# Mutating a nanobody against a bacterial cytidine deaminase

Target, a bacterial cytidine deaminase: MTDADLYAEALSAAEGAYAPYSNYRVGAVVVAEDGRRFTGANVENAAYPSTLCAEAVAIGSAVAAGARVIDTVAVACLDDDSCMPCGNCRQMMVEFEVKRVVAGAGPGAVRSIPFEEVLPDSFGPDHL

Starting binder, a nanobody (VHH): EVQLVESGGGLVQAGGSLRLSCVASGIDIDNKVIAWYRQPPGNERDWVATIYRDLLLYADSVKGRFTVSRDNAKNTLYLQMNSLEPEDTATYYCWDYRNRIWGQGTLVTVSS

Modelled complex:
């Protein structure tokens, strides 16, 4: 399984997004530490703070299935080839010890980013 | 009902070329994420390439040798395979990520 394959699956998950307000469709694939894969797409709300990001949906599915450590989060946008997780989703990734993020790197390119580079010096459970 | 049908496989000498077709029905491939996978004998399916509109992604092992294209009027996805090597021997499948549908596969055998 390659990073480009994960990115393609995340891209396909974005087809299921509910994004009538922004028209910005995002998909995500979560690979749990045990290798199980879970997908998500953003679910917008007219009350914007109630919007669910794709990564949150995918992480939620993984956690509901018993996952506690997530190896990889892939994120893809149907409408932009270089989108990255929002800050709230990056904080959720800290909670579940996400190791790396796979994202687009321009036309036809995919990159893997160690999570430490995505949210350096993060606040996590170890600070409580 | 979504259905994908691959064709164009066969026996070819190393260095040769083949073009595979994947005819879709029940979906419109114009705005769908569709992929080619391959399964070498006795092995797992390996990702080959993905297409969405103008976005093309290729596995490193096939970059520069394989090209994905589509003909929306025929609802058909193509895989042009050039400079074939014996390790390209596999059953080739197209895959619809959203509906999780495989085609039946088409066998490509590359002789040395």
């Amino acid at each position: 399984m390659t990073d480009a394959d994960l990115y393609a699956e995340a891209l396909s998950a974005a087809e299921g997004a509910y994004a009538p307000y922004s028209n910005y469709r995002v998909g995500a694939v979560v690979v749990a530490e045990d290798g199980r894969r879970f997908t998500g797409a953003n679910v917008e709300n007219a009350a914007y703070p109630s919007t669910l990001c794709a990564e949150a949906v995918a992480i939620g599915s993984a956690v509901a299935a018993g996952a506690r450590v997530i190896d990889t989060v892939a994120v893809a946008c149907l409408d932009d080839d270089s989108c990255m997780p929002c800050g709230n989703c990056r904080q959720m990734m800290v909670e579940f010890e996400v190791k790396r993020v796979v994202a687009g790197a321009g036309p036809g390119a995919v990159r893997s980013i160690p999570f430490e580079e995505v949210l350096p010096d993060s606040f996590g459970p170890d600070h409580l | 009902e979504v259905q994908l049908v691959e064709s164009g496989g066969g026996l070819v000498q190393a260095g040769g070329s083949l073009r595979l077709s994947c005819v879709a029905s029940g979906i419109d491939i114009d705005n769908k994420v569709i992929a080619w996978y391959r399964q070498p004998p006795g092995n797992e399916r390996d990702w080959v390439a993905t297409i969405y509109r103008d976005l093309l992604l290729y596995a490193d092992s096939v970059k520069g040798r394989f090209t994905v294209s589509r003909d929306n009027a025929k609802n058909t996805l193509y895989l042009q395979m050039n400079s074939l090597e014996p390790e390209d021997t596999a059953t080739y499948y197209c895959w619809d990520y959203r509906n999780r549908i495989w085609g039946q596969g088409t066998l490509v055998t590359v002789s040395s």

The target site includes helical residues A4, D5, Y7, A8, L11, S12 and E15, strand residues R25 and V110, and loop residues T2, L78, D79 and G108. The nanobody meets it with its three binding loops, CDR1 to CDR3, and framework residues Y37 and W47. Numbering is sequential along each chain rather than by an antibody scheme.

All structures and binding outcomes here are predictions, with nothing measured. Every mutation is in the nanobody, and each mutant is compared with the baseline, the best design up to that point.

## 1. What do K32Y, T50S, L56R and R100F do together?

Result: The mutant ranks worse. In the baseline, T50 in CDR2 rests against target A8, while the other three positions only graze the target. Serine lacks threonine's methyl group and may fill that space less well, but the mutant has no reliable pose in which to check.

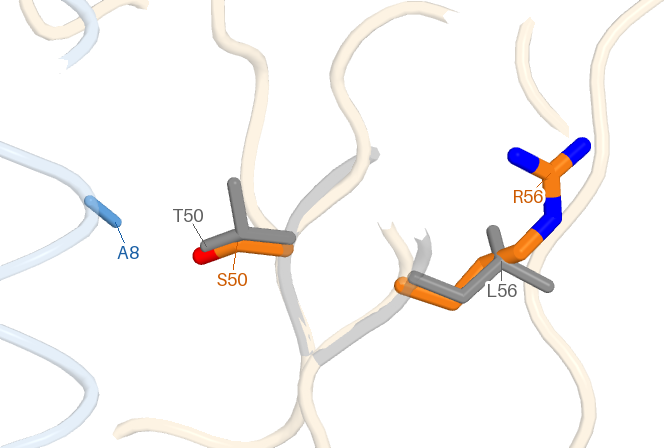
T50S and L56R with target A8; in close-ups, old side chains are gray, new ones orange and target residues blue. These views use one predicted model apiece and draw its polar contacts as dashes; the text goes by what most predictions agree on, which may be fewer bonds.

## 2. How does the design respond to V33L, Y52W and Y97R?

Result: Predicted affinity decreases. All three alter contact residues: V33 in CDR1 lies on target L11 and S12, Y52 in CDR2 on target L78, and Y97 in CDR3 along the helix, hydrogen-bonding to target D5. Added bulk or charge may fit poorly, though the model cannot place the mutant with confidence.

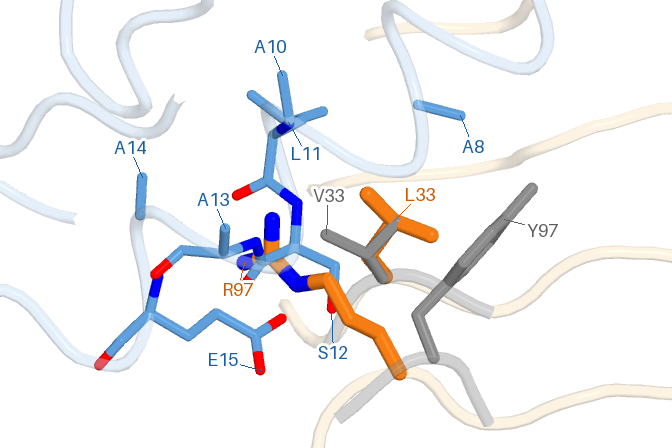
Y97R and V33L overlaid on the baseline pose, with target A8, L11, S12 and E15.

## 3. What follows from D54E, Y97P and R98Y?

Result: This mutant is superior by the score and becomes the baseline. P97 keeps only tyrosine's contact with target S12, Y98 lies against target E15, and position 54 has no stable contact either way. Nanobody W47 gains target A8 and Y52 hydrogen-bonds to the backbone of target L78, while both hydrogen bonds to target D5 disappear. Proline may stiffen CDR3 usefully, but the mutations are not separated.

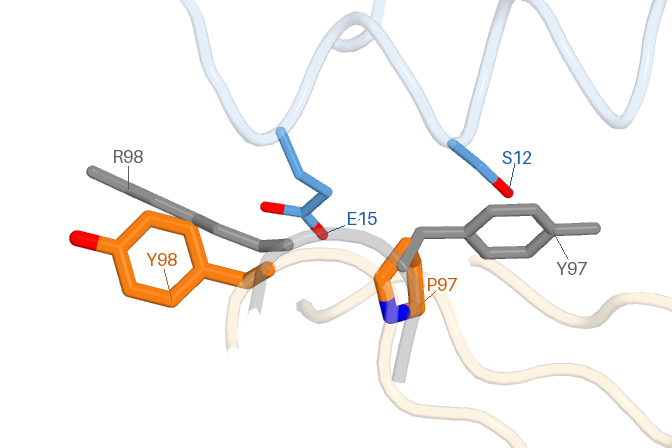
Y97P and R98Y with target S12 and E15, the old binder overlaid on the new pose.

## 4. What happens with R53V in CDR2?

Result: Predicted affinity is essentially unchanged, and the baseline stays. Valine removes a positive charge near target R25 but makes no lasting contact itself. Nanobody Y52 loses its hydrogen bond to target L78, while L57 picks up target G108. These gains and losses may cancel.

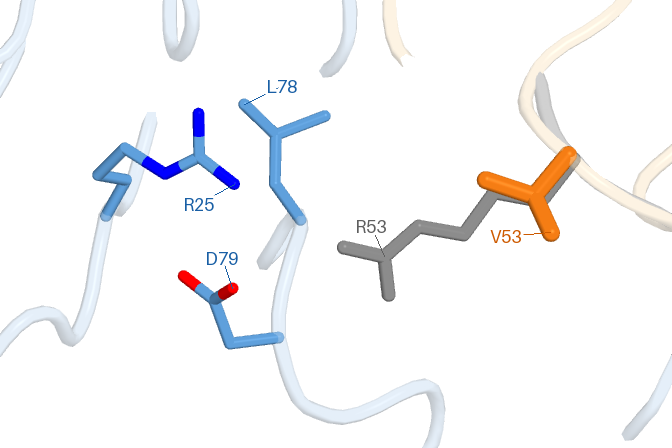
R53V with target R25, L78 and D79.

## 5. How do T50R, Y52F, R53K and Y98R fare?

Result: The mutant ranks far worse and has no dependable pose. Phenylalanine lacks the hydroxyl that Y52 can offer the backbone of target L78, and R50 puts a long, charged side chain where threonine sat near target A8. Either could be costly, and the effects of R53K and Y98R cannot be read separately.

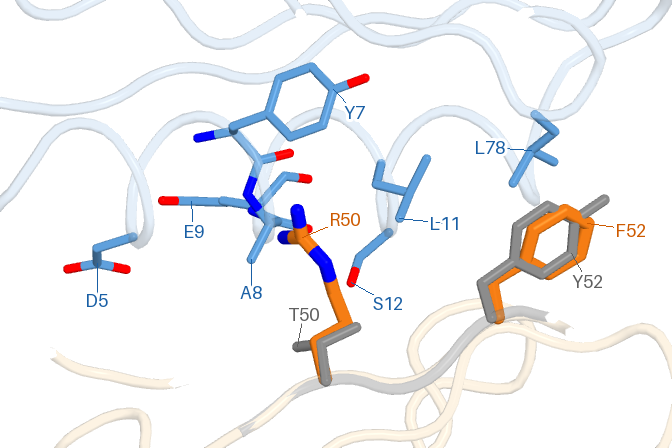
Y52F and T50R overlaid on the baseline pose, with target A8, L11 and L78.

## 6. What is the effect of K32R in CDR1?

Result: Predicted affinity increases, and R32 is carried forward. Both side chains are positive, and both merely brush target E15. Nanobody D60 gains a contact with target T2, but the contacts do not clearly explain the improvement.

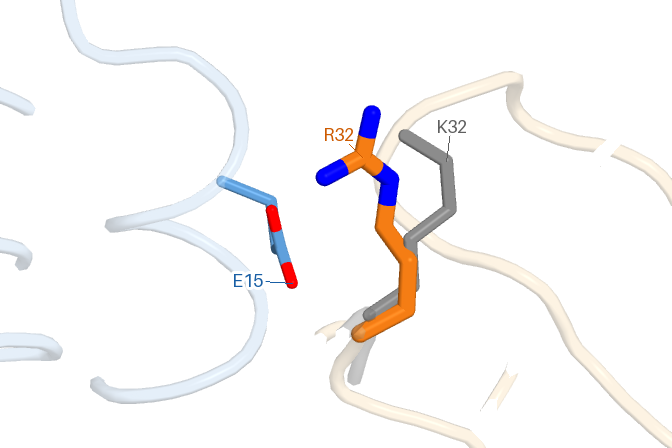
K32R with target E15.

## 7. What comes of Y52F, R53Y, L55F and Y98L?

Result: The mutant is far inferior by the score, with its placement uncertain. Position 52 again loses its hydroxyl, and a rigid ring replaces L55, which lay against target L11 and G108. Three ring-bearing substitutions in CDR2 may be hard to accommodate, and Y98L also changes the residue facing target E15.

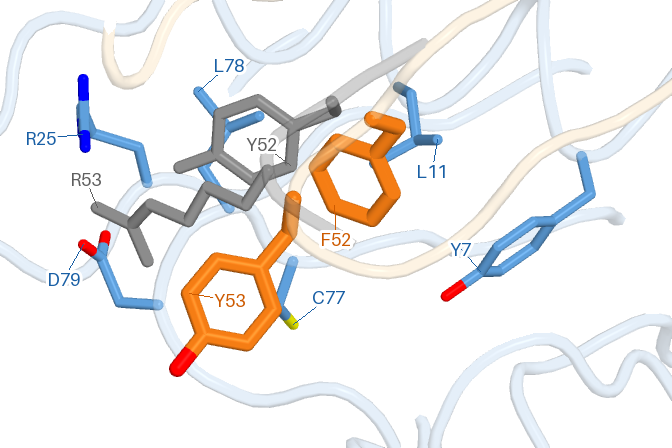
R53Y and Y52F overlaid on the baseline pose, with target R25, L78 and D79.

## 8. What does Y52N do on its own?

Result: Predicted affinity decreases sharply. Asparagine still hydrogen-bonds to the backbone of target L78 but no longer packs against that leucine. Nanobody V33 also loses target L11, and a new salt bridge from R53 to target D79 does not compensate. The likely lesson is that this position needs nonpolar surface as well as a polar group.

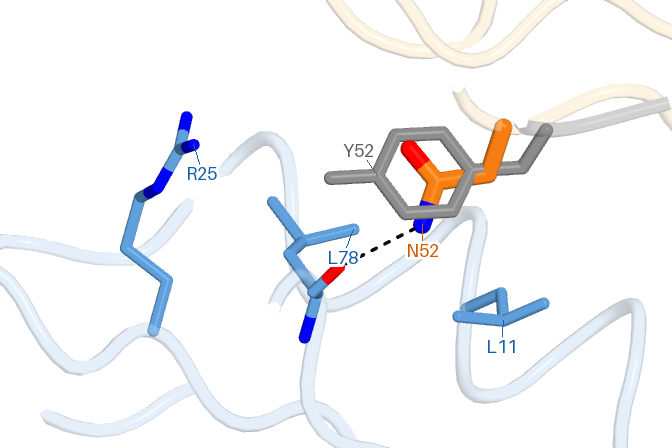
Y52N with target L11, R25 and L78.

## 9. How does P97R in CDR3 compare?

Result: It ranks worse than the baseline. Arginine keeps the contact with target S12 and adds a hydrogen bond to target T39, while nanobody Y52 switches its hydrogen bond from target L78 to R25. The extra bond may not repay the loss of proline's rigidity.

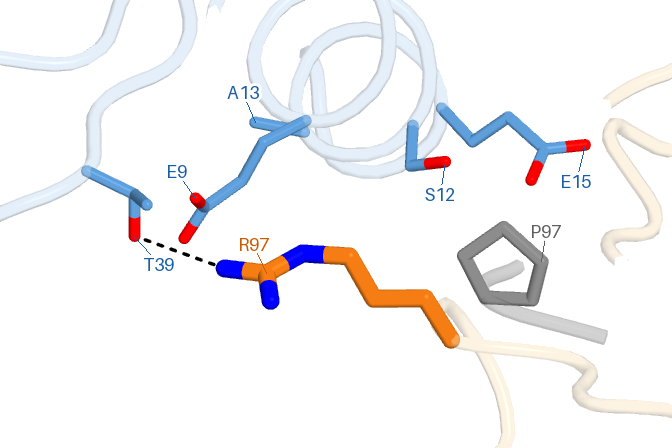
P97R with target S12, E15 and T39.

## 10. What happens with V33N in CDR1?

Result: The mutant ranks far worse, and no convincing pose emerges. V33 sits against target L11 and E15, with a backbone hydrogen bond to E15. Asparagine has the same backbone atoms, so the cost probably comes from putting a polar amide where a branched, nonpolar side chain fits.

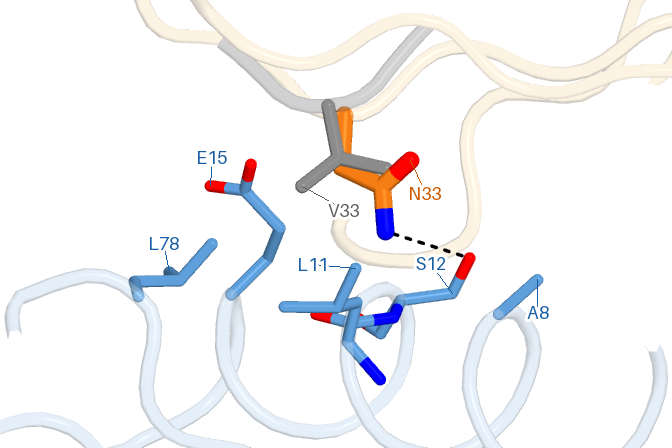
V33N with target L11, S12 and E15.

## 11. What do Y52L, L55Y and Y58E bring?

Result: A large decrease in predicted affinity. Leucine gives up both the ring and the hydroxyl of Y52 beside target L78, tyrosine adds bulk beside target L11, and glutamate replaces a residue that scarcely reaches target A4. Without a trustworthy pose, the loss cannot be assigned to any one of them.

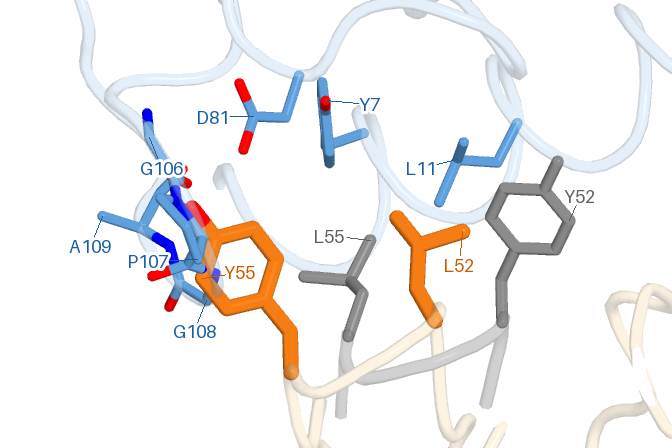
L55Y and Y52L overlaid on the baseline pose, with target Y7, L11 and G108.

## 12. What is the effect of Y98R alone?

Result: The mutant ranks better and is the new baseline. Arginine, the starting residue here, keeps the packing on target E15 and adds a salt bridge to it. That attraction apparently outweighs the like charge of nearby target R25. It also suggests that R98Y was not the source of mutant 3's gain.

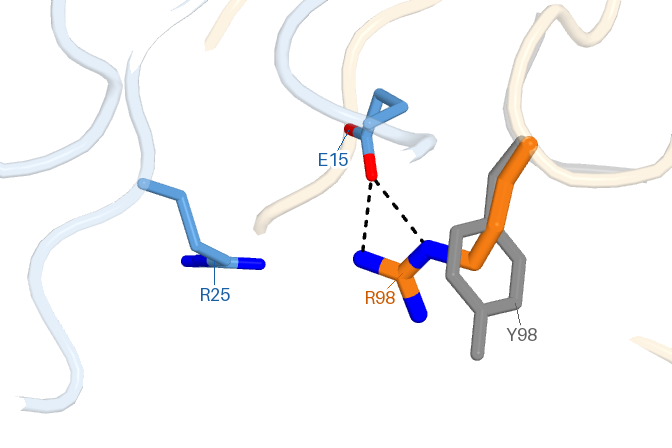
Y98R with target E15 and R25.

## 13. How do V33T, T50W and L57F perform?

Result: By the score, this mutant is far inferior, and its pose is unresolved. Threonine brings a hydroxyl to V33's spot on target L11. Large rings replace T50, near target A8, and L57, on target Y7 and A8. Added polarity and crowding along the helix are both plausible causes.

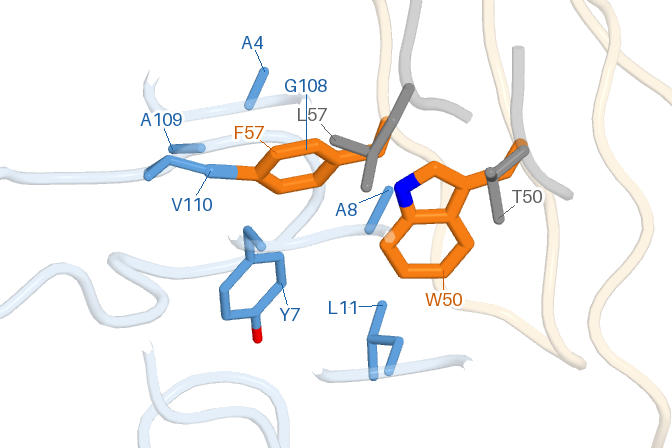
L57F and T50W with target A4, Y7, A8 and L11.

## 14. What follows from R53K, L56R, L57M and Y58A in CDR2?

Result: Predicted affinity increases, and all four mutations enter the baseline. K53 forms a salt bridge with target D79, where R53 had hydrogen-bonded to the backbone of target L78. Nanobody Y52 now packs on and hydrogen-bonds to D79 too. M57 keeps target Y7 but not A8, and R56 and A58 make no stable contact. Engaging the acidic loop may explain the gain, though no mutation is isolated.

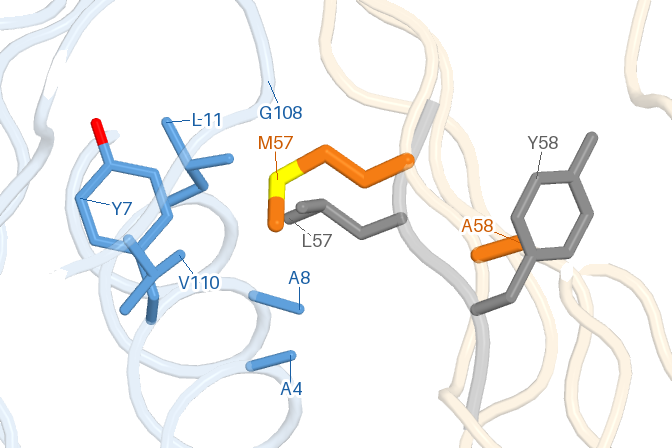
L57M and Y58A with target A4, Y7 and A8.

## 15. What comes of V33A, M57A and P97F?

Result: The mutant ranks far worse and cannot be placed reliably. The alanines trim side chains that rest on target E15 and Y7, while phenylalanine replaces the compact proline against target S12 and E15. Gaps at the first two positions or crowding at the third could be responsible.

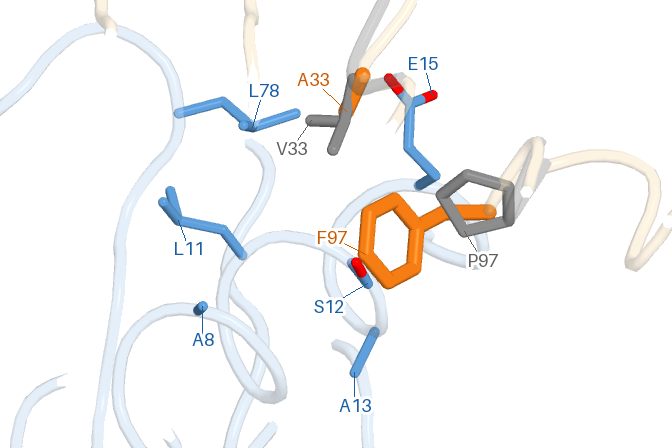
P97F and V33A overlaid on the baseline pose, with target L11, S12 and E15.

## 16. How does the design respond to N31H, Y52W, K53P and L55K?

Result: Predicted affinity decreases steeply, with no well-defined pose. N31 had no stable contact, but the other three residues did. Proline cannot form K53's salt bridge to target D79, tryptophan changes the ring against target L78, and lysine brings charge toward nonpolar target L11. Any of these might disrupt CDR2.

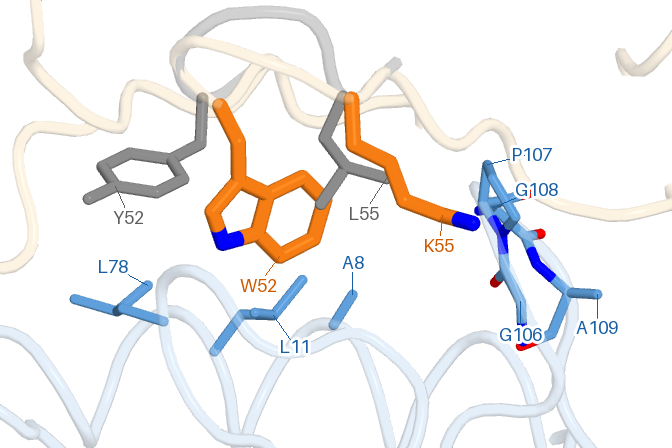
Y52W and L55K overlaid on the baseline pose, with target L11, L78 and G108.

## 17. What do R32K, Y52N, L55V and M57I do together?

Result: They leave the mutant far inferior by the score. N52 hydrogen-bonds to the backbone of target L78 but loses tyrosine's packing on L78 and D79. The shorter V55 hardly reaches target L11, although I57 contacts target A4 and Y7. Y52N and lysine at 32 were each disfavored in single comparisons, so both probably contribute.

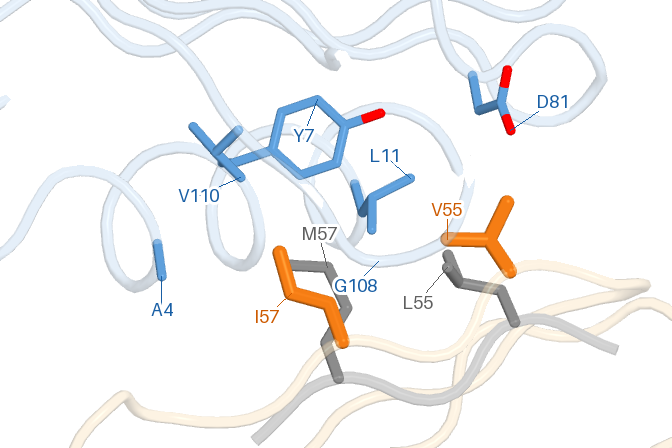
M57I and L55V with target A4, Y7 and L11.

## 18. How do M57I, W95L, P97L and R98H fare?

Result: The mutant ranks far worse. The nanobody shifts, moving position 57 from target Y7 to D5, A8 and E9, while L97 and H98 reach target R25 and L78. Position 95 stays marginal. The salt bridge from position 98 to target E15 disappears, as does V33's hold on E15, and the new contacts apparently do not replace them.

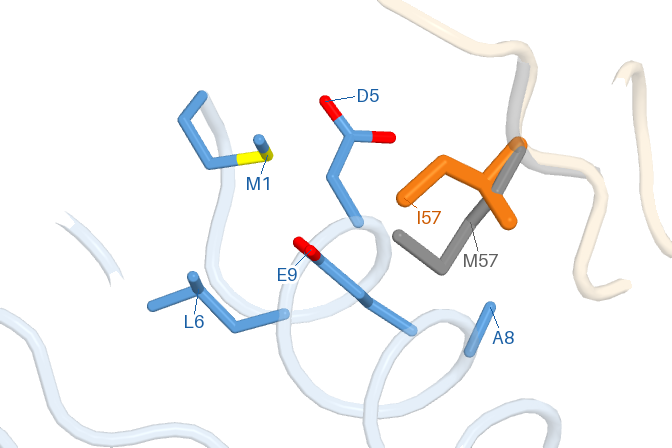
M57I with target D5, A8 and E9, the old binder overlaid on the new pose.

## Which design ranks highest?

Mutant 14 is the best overall, ranking far better than the start with a confidently predicted interface. It carries K32R, R53K, D54E, L56R, L57M, Y58A and Y97P.

Final sequence: EVQLVESGGGLVQAGGSLRLSCVASGIDIDNRVIAWYRQPPGNERDWVATIYKELRMAADSVKGRFTVSRDNAKNTLYLQMNSLEPEDTATYYCWDPRNRIWGQGTLVTVSS

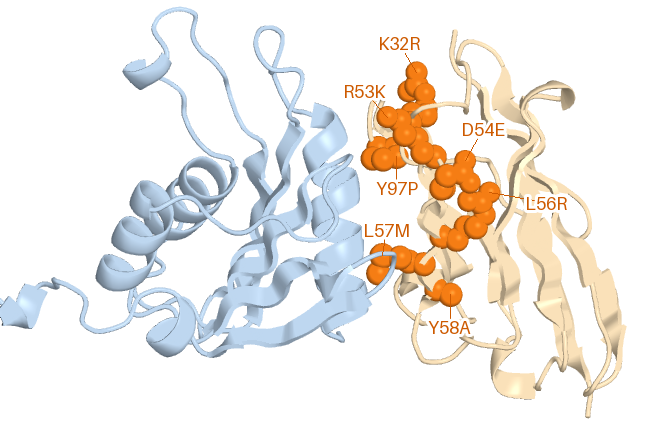
The final complex, with the target pale blue, the nanobody pale orange and side chains that differ from the start as orange spheres.

## What does this target want from a binder?

The predictions favor largely nonpolar contacts along the target helix: nanobody W47 on target A4, D5 and A8, M57 on Y7, L55 on L11, and the compact P97 on S12 and E15. Single mutations support valine over asparagine at 33 and proline over arginine at 97, while the evidence at 55 and 57 comes only from combinations. W47 is never varied.

They also favor positive partners for two target acids, R98 for E15 and K53 for D79, with the first better established. Arginine at 32 is preferred to lysine for unclear reasons. Tyrosine at 52 supplies both packing and a hydrogen bond at target L78 and D79, and every mutant replacing it ranks worse.

The changes to avoid, by these predictions, are losing that tyrosine, making position 33 polar and, less certainly, adding bulk at 50 or 55. A new hydrogen bond or salt bridge is not expected to help if it comes at the cost of the existing fit.